# Editing a nanobody against a Cohnella DUF4258 protein

The target is a DUF4258 domain-containing protein from Cohnella.

Target sequence: MELELIVRVTDHAYDQYCHRVGFIGRAELRNLMTSEIAGGNYHKEEQFLLVDGVWWVQEGDDNTMLLITCYGRSNFDIPKAIKWARRNNDRISL

Starting nanobody, numbered sequentially along the chain: EVQLAESGGGLVEPGGSLRLSCAASGRISRSYLMGWGRQAPGKQRELVATIIGDLPPYYVDSVKGRFTISRDNAKNTVYLQMNSLKPEDTAVYYCNALEFGSIYDSDESWGQGTQVTVSS

In silico complex, binder last:
């Protein structure tokens, strides 16, 4: 028996994708992400996921990946950028 | 939101130099990151250079040693000094900026672009 990865996209992440990358139907986006991830066409670093040049924040358990934020096709290395921003945000306490 | 104003583009001969400037205005936080991208006709926009805080600047391989990115935090301005320009550097150059409200909330803005043409 082979377990299937379930990919879900929050309303927030979907809206961000449409705004930052381009319009797509919810089901079409879920299918695209499932196909890319199942095919191994991604880079994952902790909660950050890179698929076809698009950065996401993901979380989930063994069989489920929930895409909760879409940064889009960022010019920046998102893991490095957020790490730096967190260090400086915490010090400023804003 | 952040507003970006680029300047300094133009026509230059191969081997020449240009300095691009990009002033950021509006609501600006201390976590504000800046960079440059470019888009040649018929191509996707590509990364050129970025500054992430006090980390060493990042450059795409094709411009290393020729381009220098710098930032004046007091003026919220980023610069791109472009030396030894080649015809393949011809593109619209875009300033861009990234800010995080949280890990789940970010704002990445792009300017209108400035044309750089390297031709004999």

Every structure and binding outcome here comes from computation, and none has been measured.

## Glycine 53 to tyrosine, isoleucine 103 to leucine

The binder's Gly53, in CDR2, grazes the target's Trp84. Ile103, in CDR3, rests against target Gln47 and hydrogen-bonds through its backbone to Tyr71.

This variant's affinity is estimated to be far lower than that of the baseline, the starting design. No reliable binding arrangement emerges. Tyrosine may be too bulky for a glycine's spot, but the two edits can't be separated here.

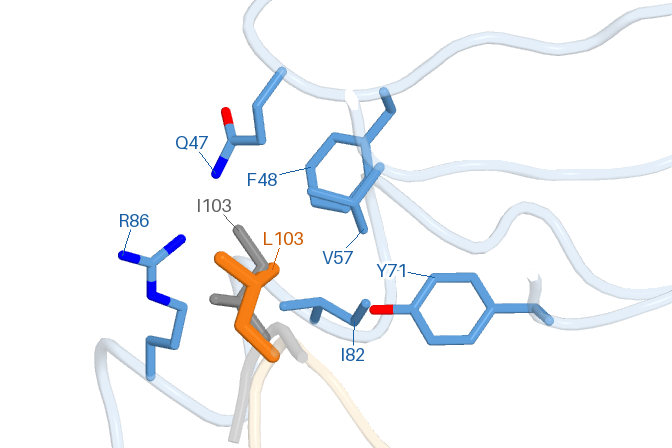
Isoleucine 103 to leucine, with the old side chain in gray, the new in orange, and target residues including Gln47, Phe48 and Tyr71 in blue. Only one of the repeated predictions is pictured each time, with dashes for its possible hydrogen bonds; some don't hold up in repeat predictions, and the text doesn't count them.

## Threonine 50 to serine, asparagine 96 to phenylalanine

The binder's Thr50, in CDR2, lies against target Asn75 and Phe76. Asn96, in CDR3, hydrogen-bonds to the same Asn75.

The predicted interaction is greatly weakened, and the binder's placement becomes uncertain. Serine gives up a methyl group and phenylalanine cannot replace the amide's hydrogen bond, so either could loosen the hold on this target loop.

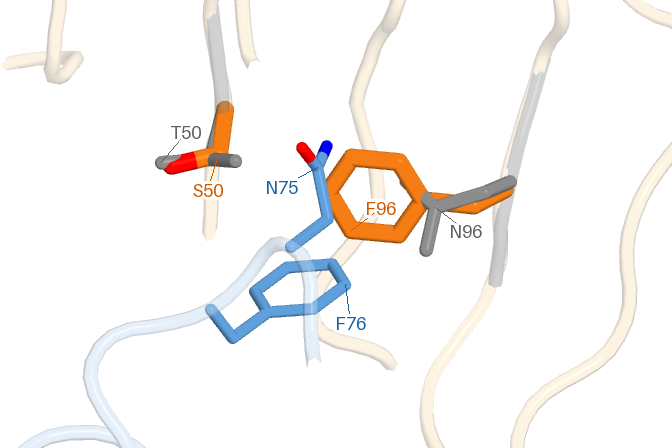
Threonine 50 to serine and asparagine 96 to phenylalanine, laid onto the baseline's pose by target Asn75 and Phe76.

## Phenylalanine 100 to asparagine, isoleucine 103 to leucine

In the binder's CDR3, Phe100 nestles among target Tyr71, Ala81, Ile82 and Ala85, while Ile103 meets Gln47 and Tyr71.

Once both edits are in, expected affinity is much lower, with no dependable model of the complex. A small polar amide is probably a poor substitute for a ring on this hydrophobic patch, though the leucine could contribute.

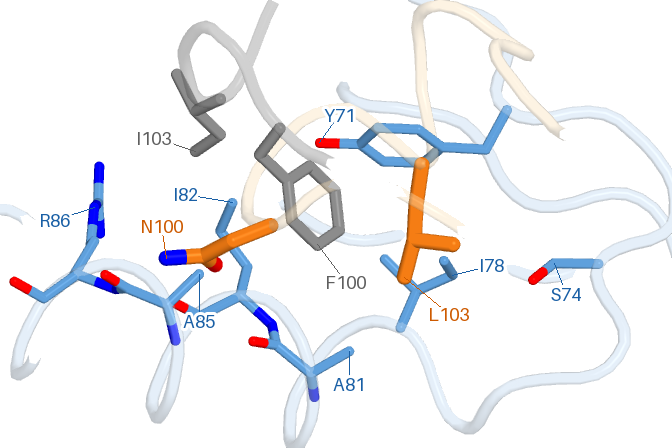
Phenylalanine 100 to asparagine and isoleucine 103 to leucine, laid onto the baseline's pose near target Tyr71, Ala81 and Ile82.

## Arginine 30 to proline, asparagine 96 to leucine

The binder's Arg30, in CDR1, only brushes target Trp84. Asn96 makes its hydrogen bond to target Asn75.

With these edits, the binder is predicted to bind far less avidly and finds no clear position. Proline may constrain CDR1 awkwardly, and leucine has no polar group to offer the target's asparagine.

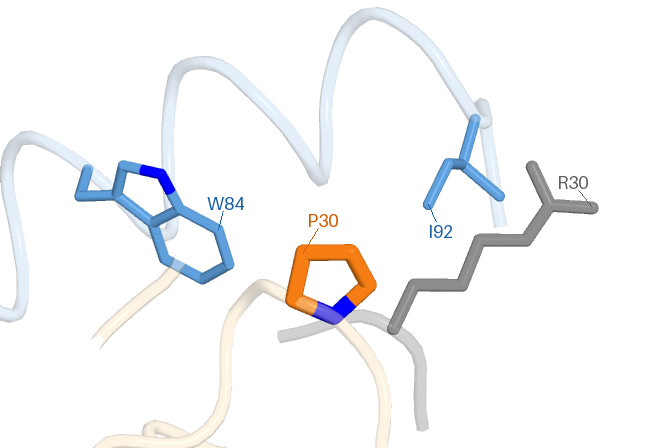
Arginine 30 to proline, laid onto the baseline's pose near target Trp84 and Ile92.

## Asparagine 96 to phenylalanine, phenylalanine 100 to arginine

Both edits fall in the binder's CDR3, where Asn96 pairs with target Asn75 and Phe100 covers the patch around target Ala81 and Ile82.

Estimated affinity falls far below the baseline's, and the docking is unreliable. The pair plausibly mismatches both sites, bringing a greasy ring to a polar partner and a charge to a greasy surface.

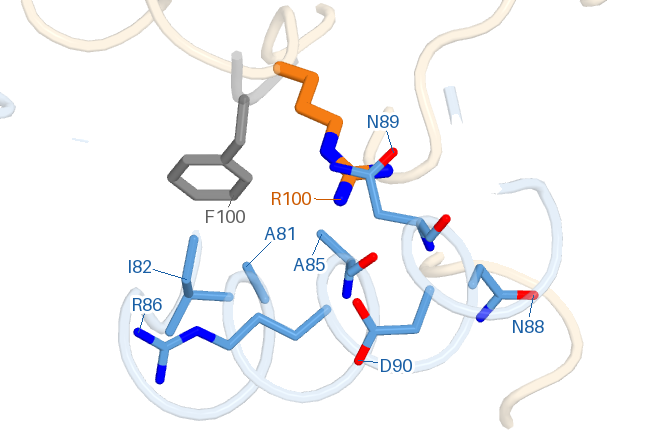
Phenylalanine 100 to arginine, laid onto the baseline's pose near target Ala81, Ile82 and Ala85.

## Asparagine 96 to threonine, phenylalanine 100 to leucine

The same binder positions, facing target Asn75 and the hydrophobic patch, now receive a polar and a nonpolar side chain respectively.

The modelled interaction is sharply weakened, with no trustworthy placement. Keeping the chemical class may not be enough: threonine has less reach than asparagine, and leucine lacks phenylalanine's broad face.

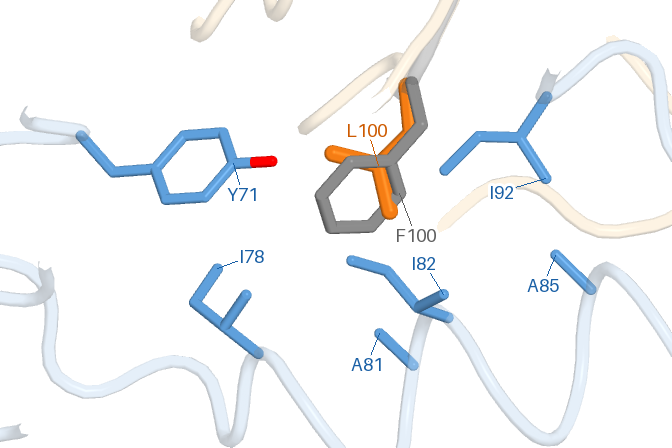
Phenylalanine 100 to leucine, with target Tyr71, Ile78, Ala81 and Ile82.

## Phenylalanine 100 to proline, aspartate 107 to phenylalanine

The binder's Phe100 sits against target Tyr71 and the helix carrying Ala81. Asp107, further along CDR3, skims target Arg20.

With both in the sequence, predicted affinity is far lower and the complex is poorly defined. Proline removes the ring and restricts the backbone, while the other edit removes a negative charge near an arginine. Either could matter.

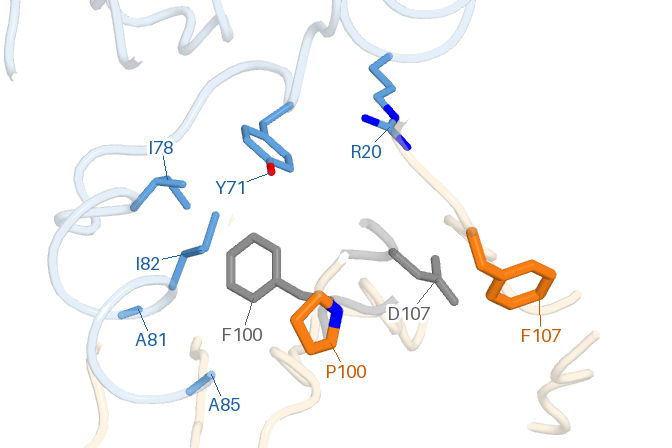
Phenylalanine 100 to proline and aspartate 107 to phenylalanine, with target Arg20, Tyr71 and Ile82.

## Aspartate 54 to glycine, glycine 101 to leucine

The binder's Asp54, in CDR2, makes glancing contact with target Trp84. Gly101, in CDR3, has no steady partner.

With this pair, the binder is expected to bind far more avidly, and the variant becomes the baseline. Gly54 still just reaches Trp84, and Leu101 lightly touches target Arg91 and Ile92. Binder Ile103 gains a backbone-to-backbone hydrogen bond with target Ser93, while binder Ser31 loses its bond to Asn89.

The leucine may help settle the target's C-terminal tail against CDR3, or removing the aspartate may relax CDR2. Neither edit can take the credit alone.

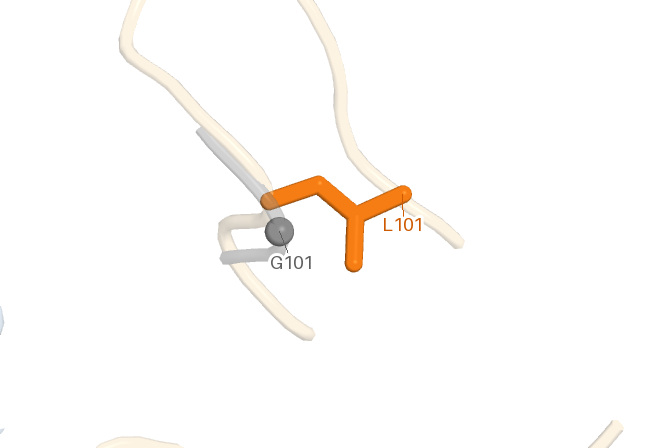
Glycine 101 to leucine, with no target residue close enough to be drawn.

## Isoleucine 103 to leucine

The binder's Ile103 now touches target Gln47, Phe48 and Leu94, with backbone hydrogen bonds to Tyr71 and Ser93.

The variant's estimated affinity is close to that of the baseline, which stays in place. Leucine keeps those contacts and adds target Val57, and the binder's framework Leu47 gains a backbone bond to target Asn75. The site seems to accept either isomer, which casts suspicion on this edit's earlier partners, although the baseline was different then.

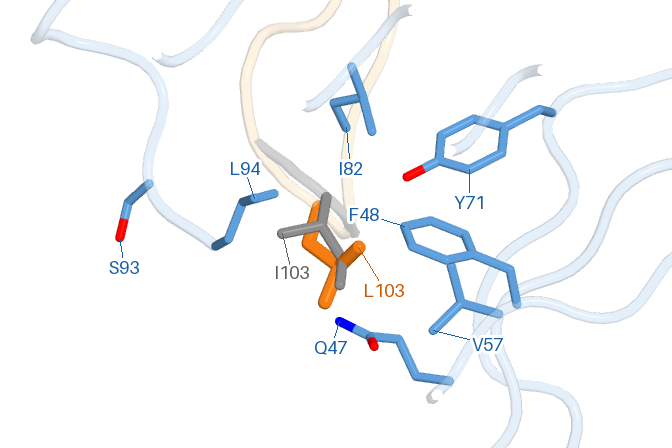
Isoleucine 103 to leucine, with target Gln47, Phe48, Val57 and Leu94.

## Serine 31 to tyrosine

The binder's Ser31, in CDR1, rests on Ala85 of the target's helix.

The interaction is predicted to be much weaker. Tyrosine keeps Ala85 and reaches target Asp90 and Ile92, so the contacts alone don't explain the drop. One possibility is that the large ring intrudes where the target's tail would otherwise settle.

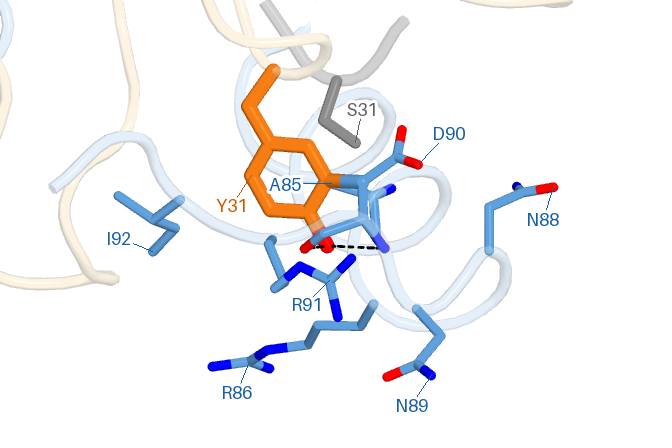
Serine 31 to tyrosine, with target Ala85, Asp90 and Ile92.

## Serine 31 to leucine, tyrosine 104 to arginine

The binder's Ser31 touches target Ala85. Tyr104, in CDR3, lies on target Val57 and Ile68 and makes backbone hydrogen bonds to His12 and Thr69.

Once these edits are in, computed affinity is far lower, and no convincing complex forms. Leucine may be too large at position 31, and arginine brings a charge to nonpolar strand residues.

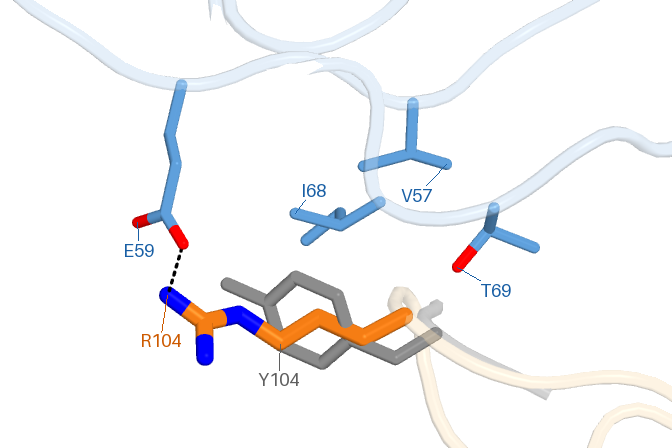
Tyrosine 104 to arginine, with target Val57, Glu59, Ile68 and Thr69.

## Tyrosine 58 to glycine, glutamate 108 to tyrosine

The binder's Tyr58, in CDR2, leans on target Asn75 and Phe76. Glu108, in CDR3, lies against target Arg20.

With these edits, the model suggests the binder may well bind more avidly, and this becomes the baseline. Gly58 hydrogen-bonds through its backbone to Asn75, which the binder's framework Val60 now touches too. Tyr108 keeps the Arg20 contact. Binder Tyr104 loses target Val57, and binder Ser106 loses target Tyr71.

Removing one ring may let Asn75 approach the binder's backbone, while the new ring could suit arginine's flat, charged end. Their shares of the gain are unknown.

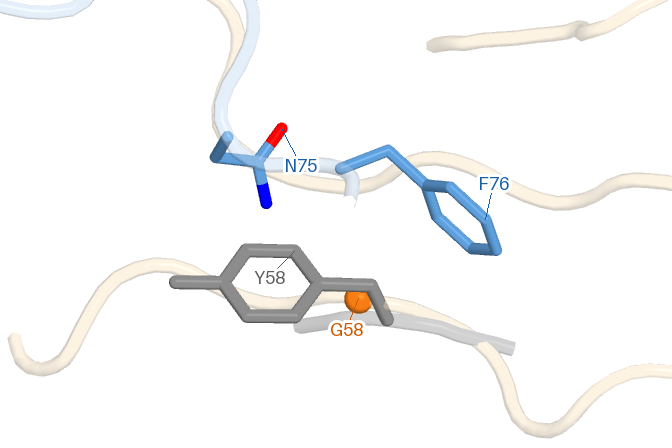
Tyrosine 58 to glycine, with target Asn75 and Phe76.

## Leucine 55 to asparagine, serine 106 to threonine

The binder's Leu55, in CDR2, fits against target Phe76, Lys80 and Trp84. Ser106, in CDR3, hydrogen-bonds to target Arg20 through both backbone and side chain.

Affinity is estimated to be far below the baseline's, with the binder's position unresolved. Asparagine probably suits the aromatic surface poorly, and threonine's extra methyl could disturb the bonds to Arg20.

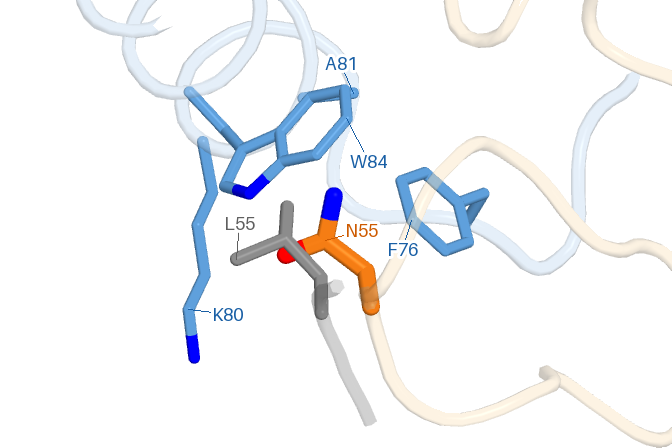
Leucine 55 to asparagine, with target Phe76, Lys80 and Trp84.

## Leucine 55 to tyrosine, leucine 101 to isoleucine

The binder's Leu55 spans target Phe76, Lys80 and Trp84, while Leu101 brushes target Arg91 and Ile92.

The computed interaction is greatly weakened, and the binder shifts. Tyr55 keeps Lys80 and Trp84 and hydrogen-bonds to target Arg87, but leaves Phe76. Ile101 has no steady contact. Binder Tyr32 moves onto target Ala81, Trp84 and Ala85, while binder Arg30, Ser31 and Leu47 lose contacts. The new interactions apparently fail to repay the disturbed fit.

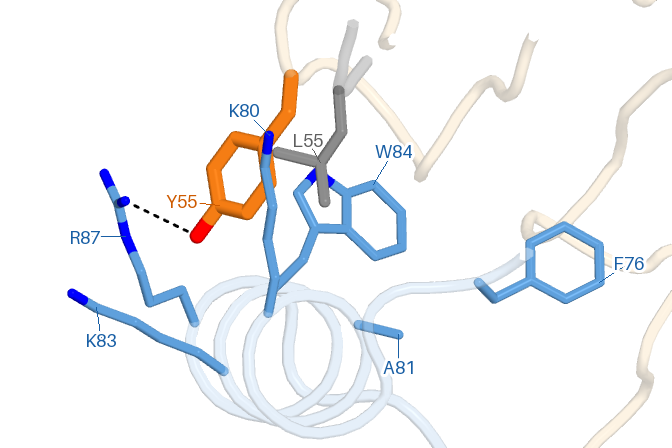
Leucine 55 to tyrosine, with target Phe76, Lys80, Trp84 and Arg87.

## Serine 31 to threonine

The binder's Ser31 still sits against target Ala85.

Once threonine is in the sequence, predicted affinity is higher, and the edit joins the baseline. Thr31 touches both Ala85 and Asn88 of the target, and binder Phe100 gains contact with target Ile92. An added methyl seems to fill a small gap at the helix's end, where tyrosine was probably too much.

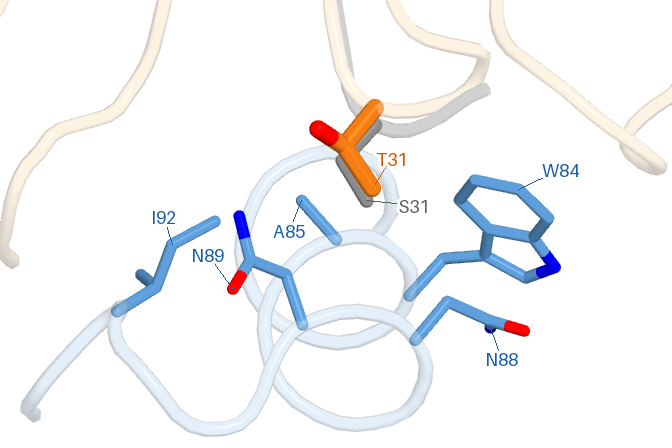
Serine 31 to threonine, with target Ala85, Asn88 and Ile92.

## Isoleucine 103 to leucine, aspartate 107 to threonine

The binder's Ile103 contacts target Gln47, Phe48, Val57 and Leu94, and its backbone bonds to Tyr71 and Ser93. Asp107 sits at the edge of target Arg20.

With this pair, the binder is expected to bind much less avidly and has no settled placement. Leucine alone was tolerated on an earlier baseline, so losing the aspartate is the likelier cause. Its charge or its role in shaping CDR3 may matter more than its slight contact suggests.

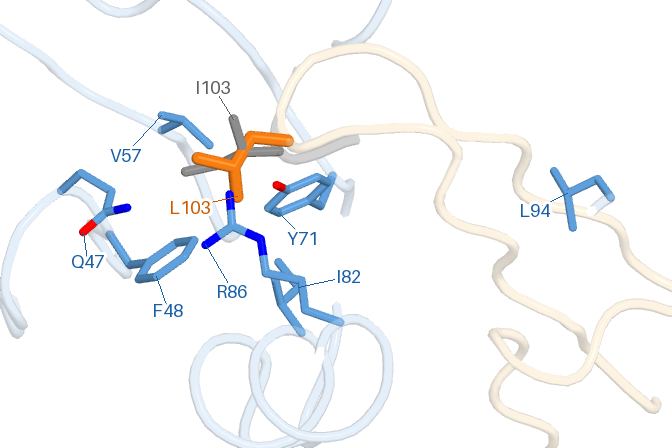
Isoleucine 103 to leucine, with target Gln47, Phe48, Val57 and Tyr71.

## Glycine 53 to alanine, aspartate 107 to leucine

Both binder residues make only faint contact, Gly53 with target Trp84 and Asp107 with target Arg20.

The variant's estimated affinity is far lower than the baseline's. Ala53 presses on Trp84, and Leu107 still grazes Arg20. Elsewhere, hydrogen bonds disappear between binder Gly58 and target Asn75, binder Tyr104 and target Gln16, and binder Asp105 and target His12. These indirect losses suggest that one or both original residues help hold their loops in shape.

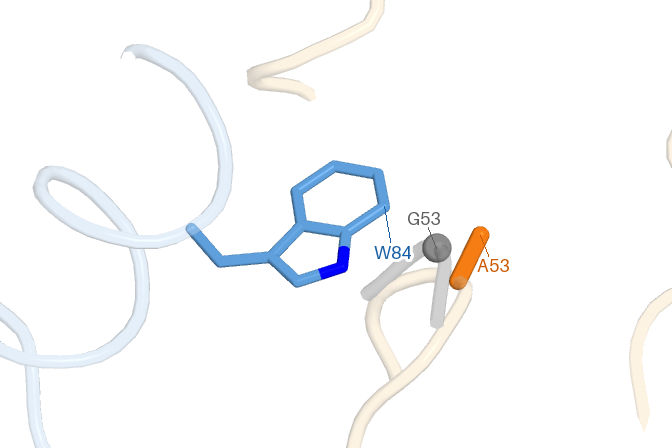
Glycine 53 to alanine, with target Trp84.

## Leucine 55 to alanine, tyrosine 108 to arginine

The binder's Leu55 covers target Phe76, Lys80 and Trp84, and Tyr108 lies along target His19 and Arg20.

The predicted interaction is severely weakened, leaving the docking in doubt. Alanine is likely too short to fill leucine's place, and the new arginine could repel the target's Arg20.

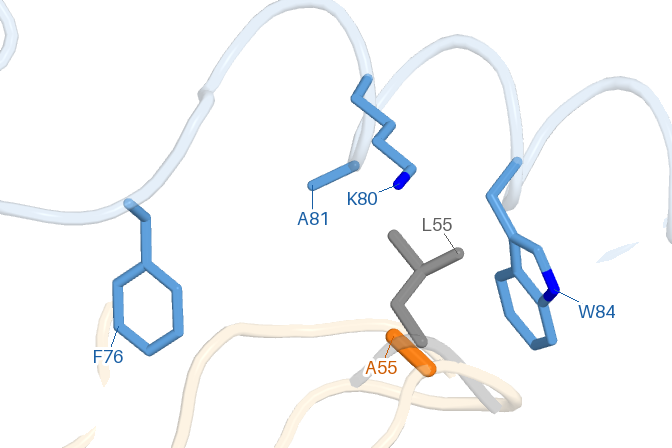
Leucine 55 to alanine, with target Phe76, Lys80 and Trp84.

## Tyrosine 59 to lysine, tyrosine 104 to threonine

The binder's Tyr59, in CDR2, just reaches target Asn75. Tyr104 rests on target Ile68, with backbone hydrogen bonds to His12 and Gln16.

Once both are in, modelled affinity is much lower. Lys59 still skims Asn75, while Thr104 keeps only the His12 bond. Binder Gly58 and Asp105 also lose their bonds to target Asn75 and His12, respectively. The ring at 104 may brace this stretch of CDR3, though the lysine could share the blame.

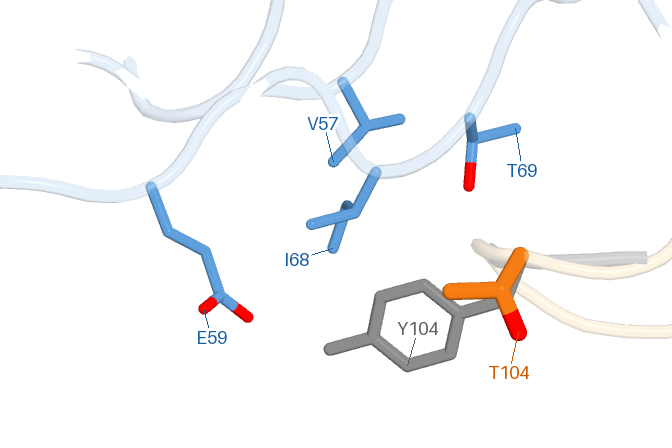
Tyrosine 104 to threonine, with target Val57, Glu59, Ile68 and Thr69.

## What this target wants from a binder

The best design carries serine 31 to threonine, aspartate 54 to glycine, tyrosine 58 to glycine, glycine 101 to leucine and glutamate 108 to tyrosine. Its interface is modelled with confidence, and its predicted binding is far better than the starting design's.

Final sequence: EVQLAESGGGLVEPGGSLRLSCAASGRISRTYLMGWGRQAPGKQRELVATIIGGLPPGYVDSVKGRFTISRDNAKNTVYLQMNSLKPEDTAVYYCNALEFLSIYDSDYSWGQGTQVTVSS

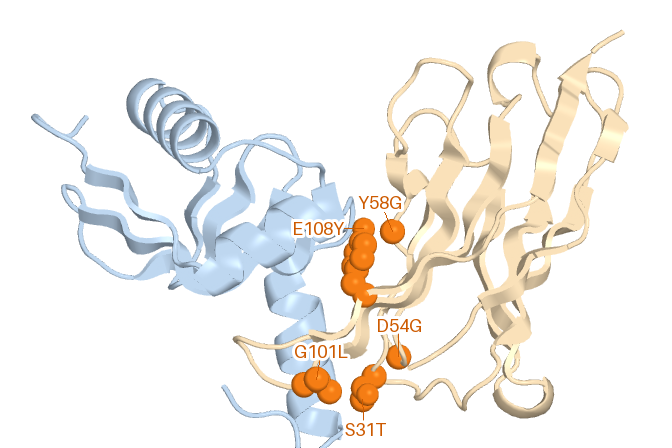
The whole final complex, with the target in pale blue, the binder in pale orange and the side chains that differ from the start as orange spheres.

The predictions favor well-fitted hydrophobic side chains at the core. Binder Leu33, Ile52 and Leu55 gather around target Phe76, with the latter two also meeting Trp84. The ring of binder Phe100 covers target Tyr71, Ile78, Ala81, Ile82 and Ile92. Binder position 103 appears to take isoleucine or leucine against target Phe48, Val57 and Leu94, while its backbone bonds to Tyr71 and Ser93.

Around that core, they favor small residues and specific hydrogen bonds. Binder Thr31 fits beside target Ala85 and Asn88, and binder Thr50 and the backbone of Gly58 hold target Asn75. In CDR3, Tyr104, Asp105 and Ser106 form bonds along the target helix bearing His12, Gln16 and Arg20, with Tyr108 lying against His19 and Arg20. Gly54 with Leu101, and Gly58 with Tyr108, are supported only as pairs.

The clearest thing to avoid is a bulky ring at binder position 31. The predictions also discourage replacing binder Leu55, Phe100 or Tyr104, and even Gly53, Asn96 or Asp107, which have little direct contact in the final model. Those warnings are less certain, because each of these residues was changed only alongside another.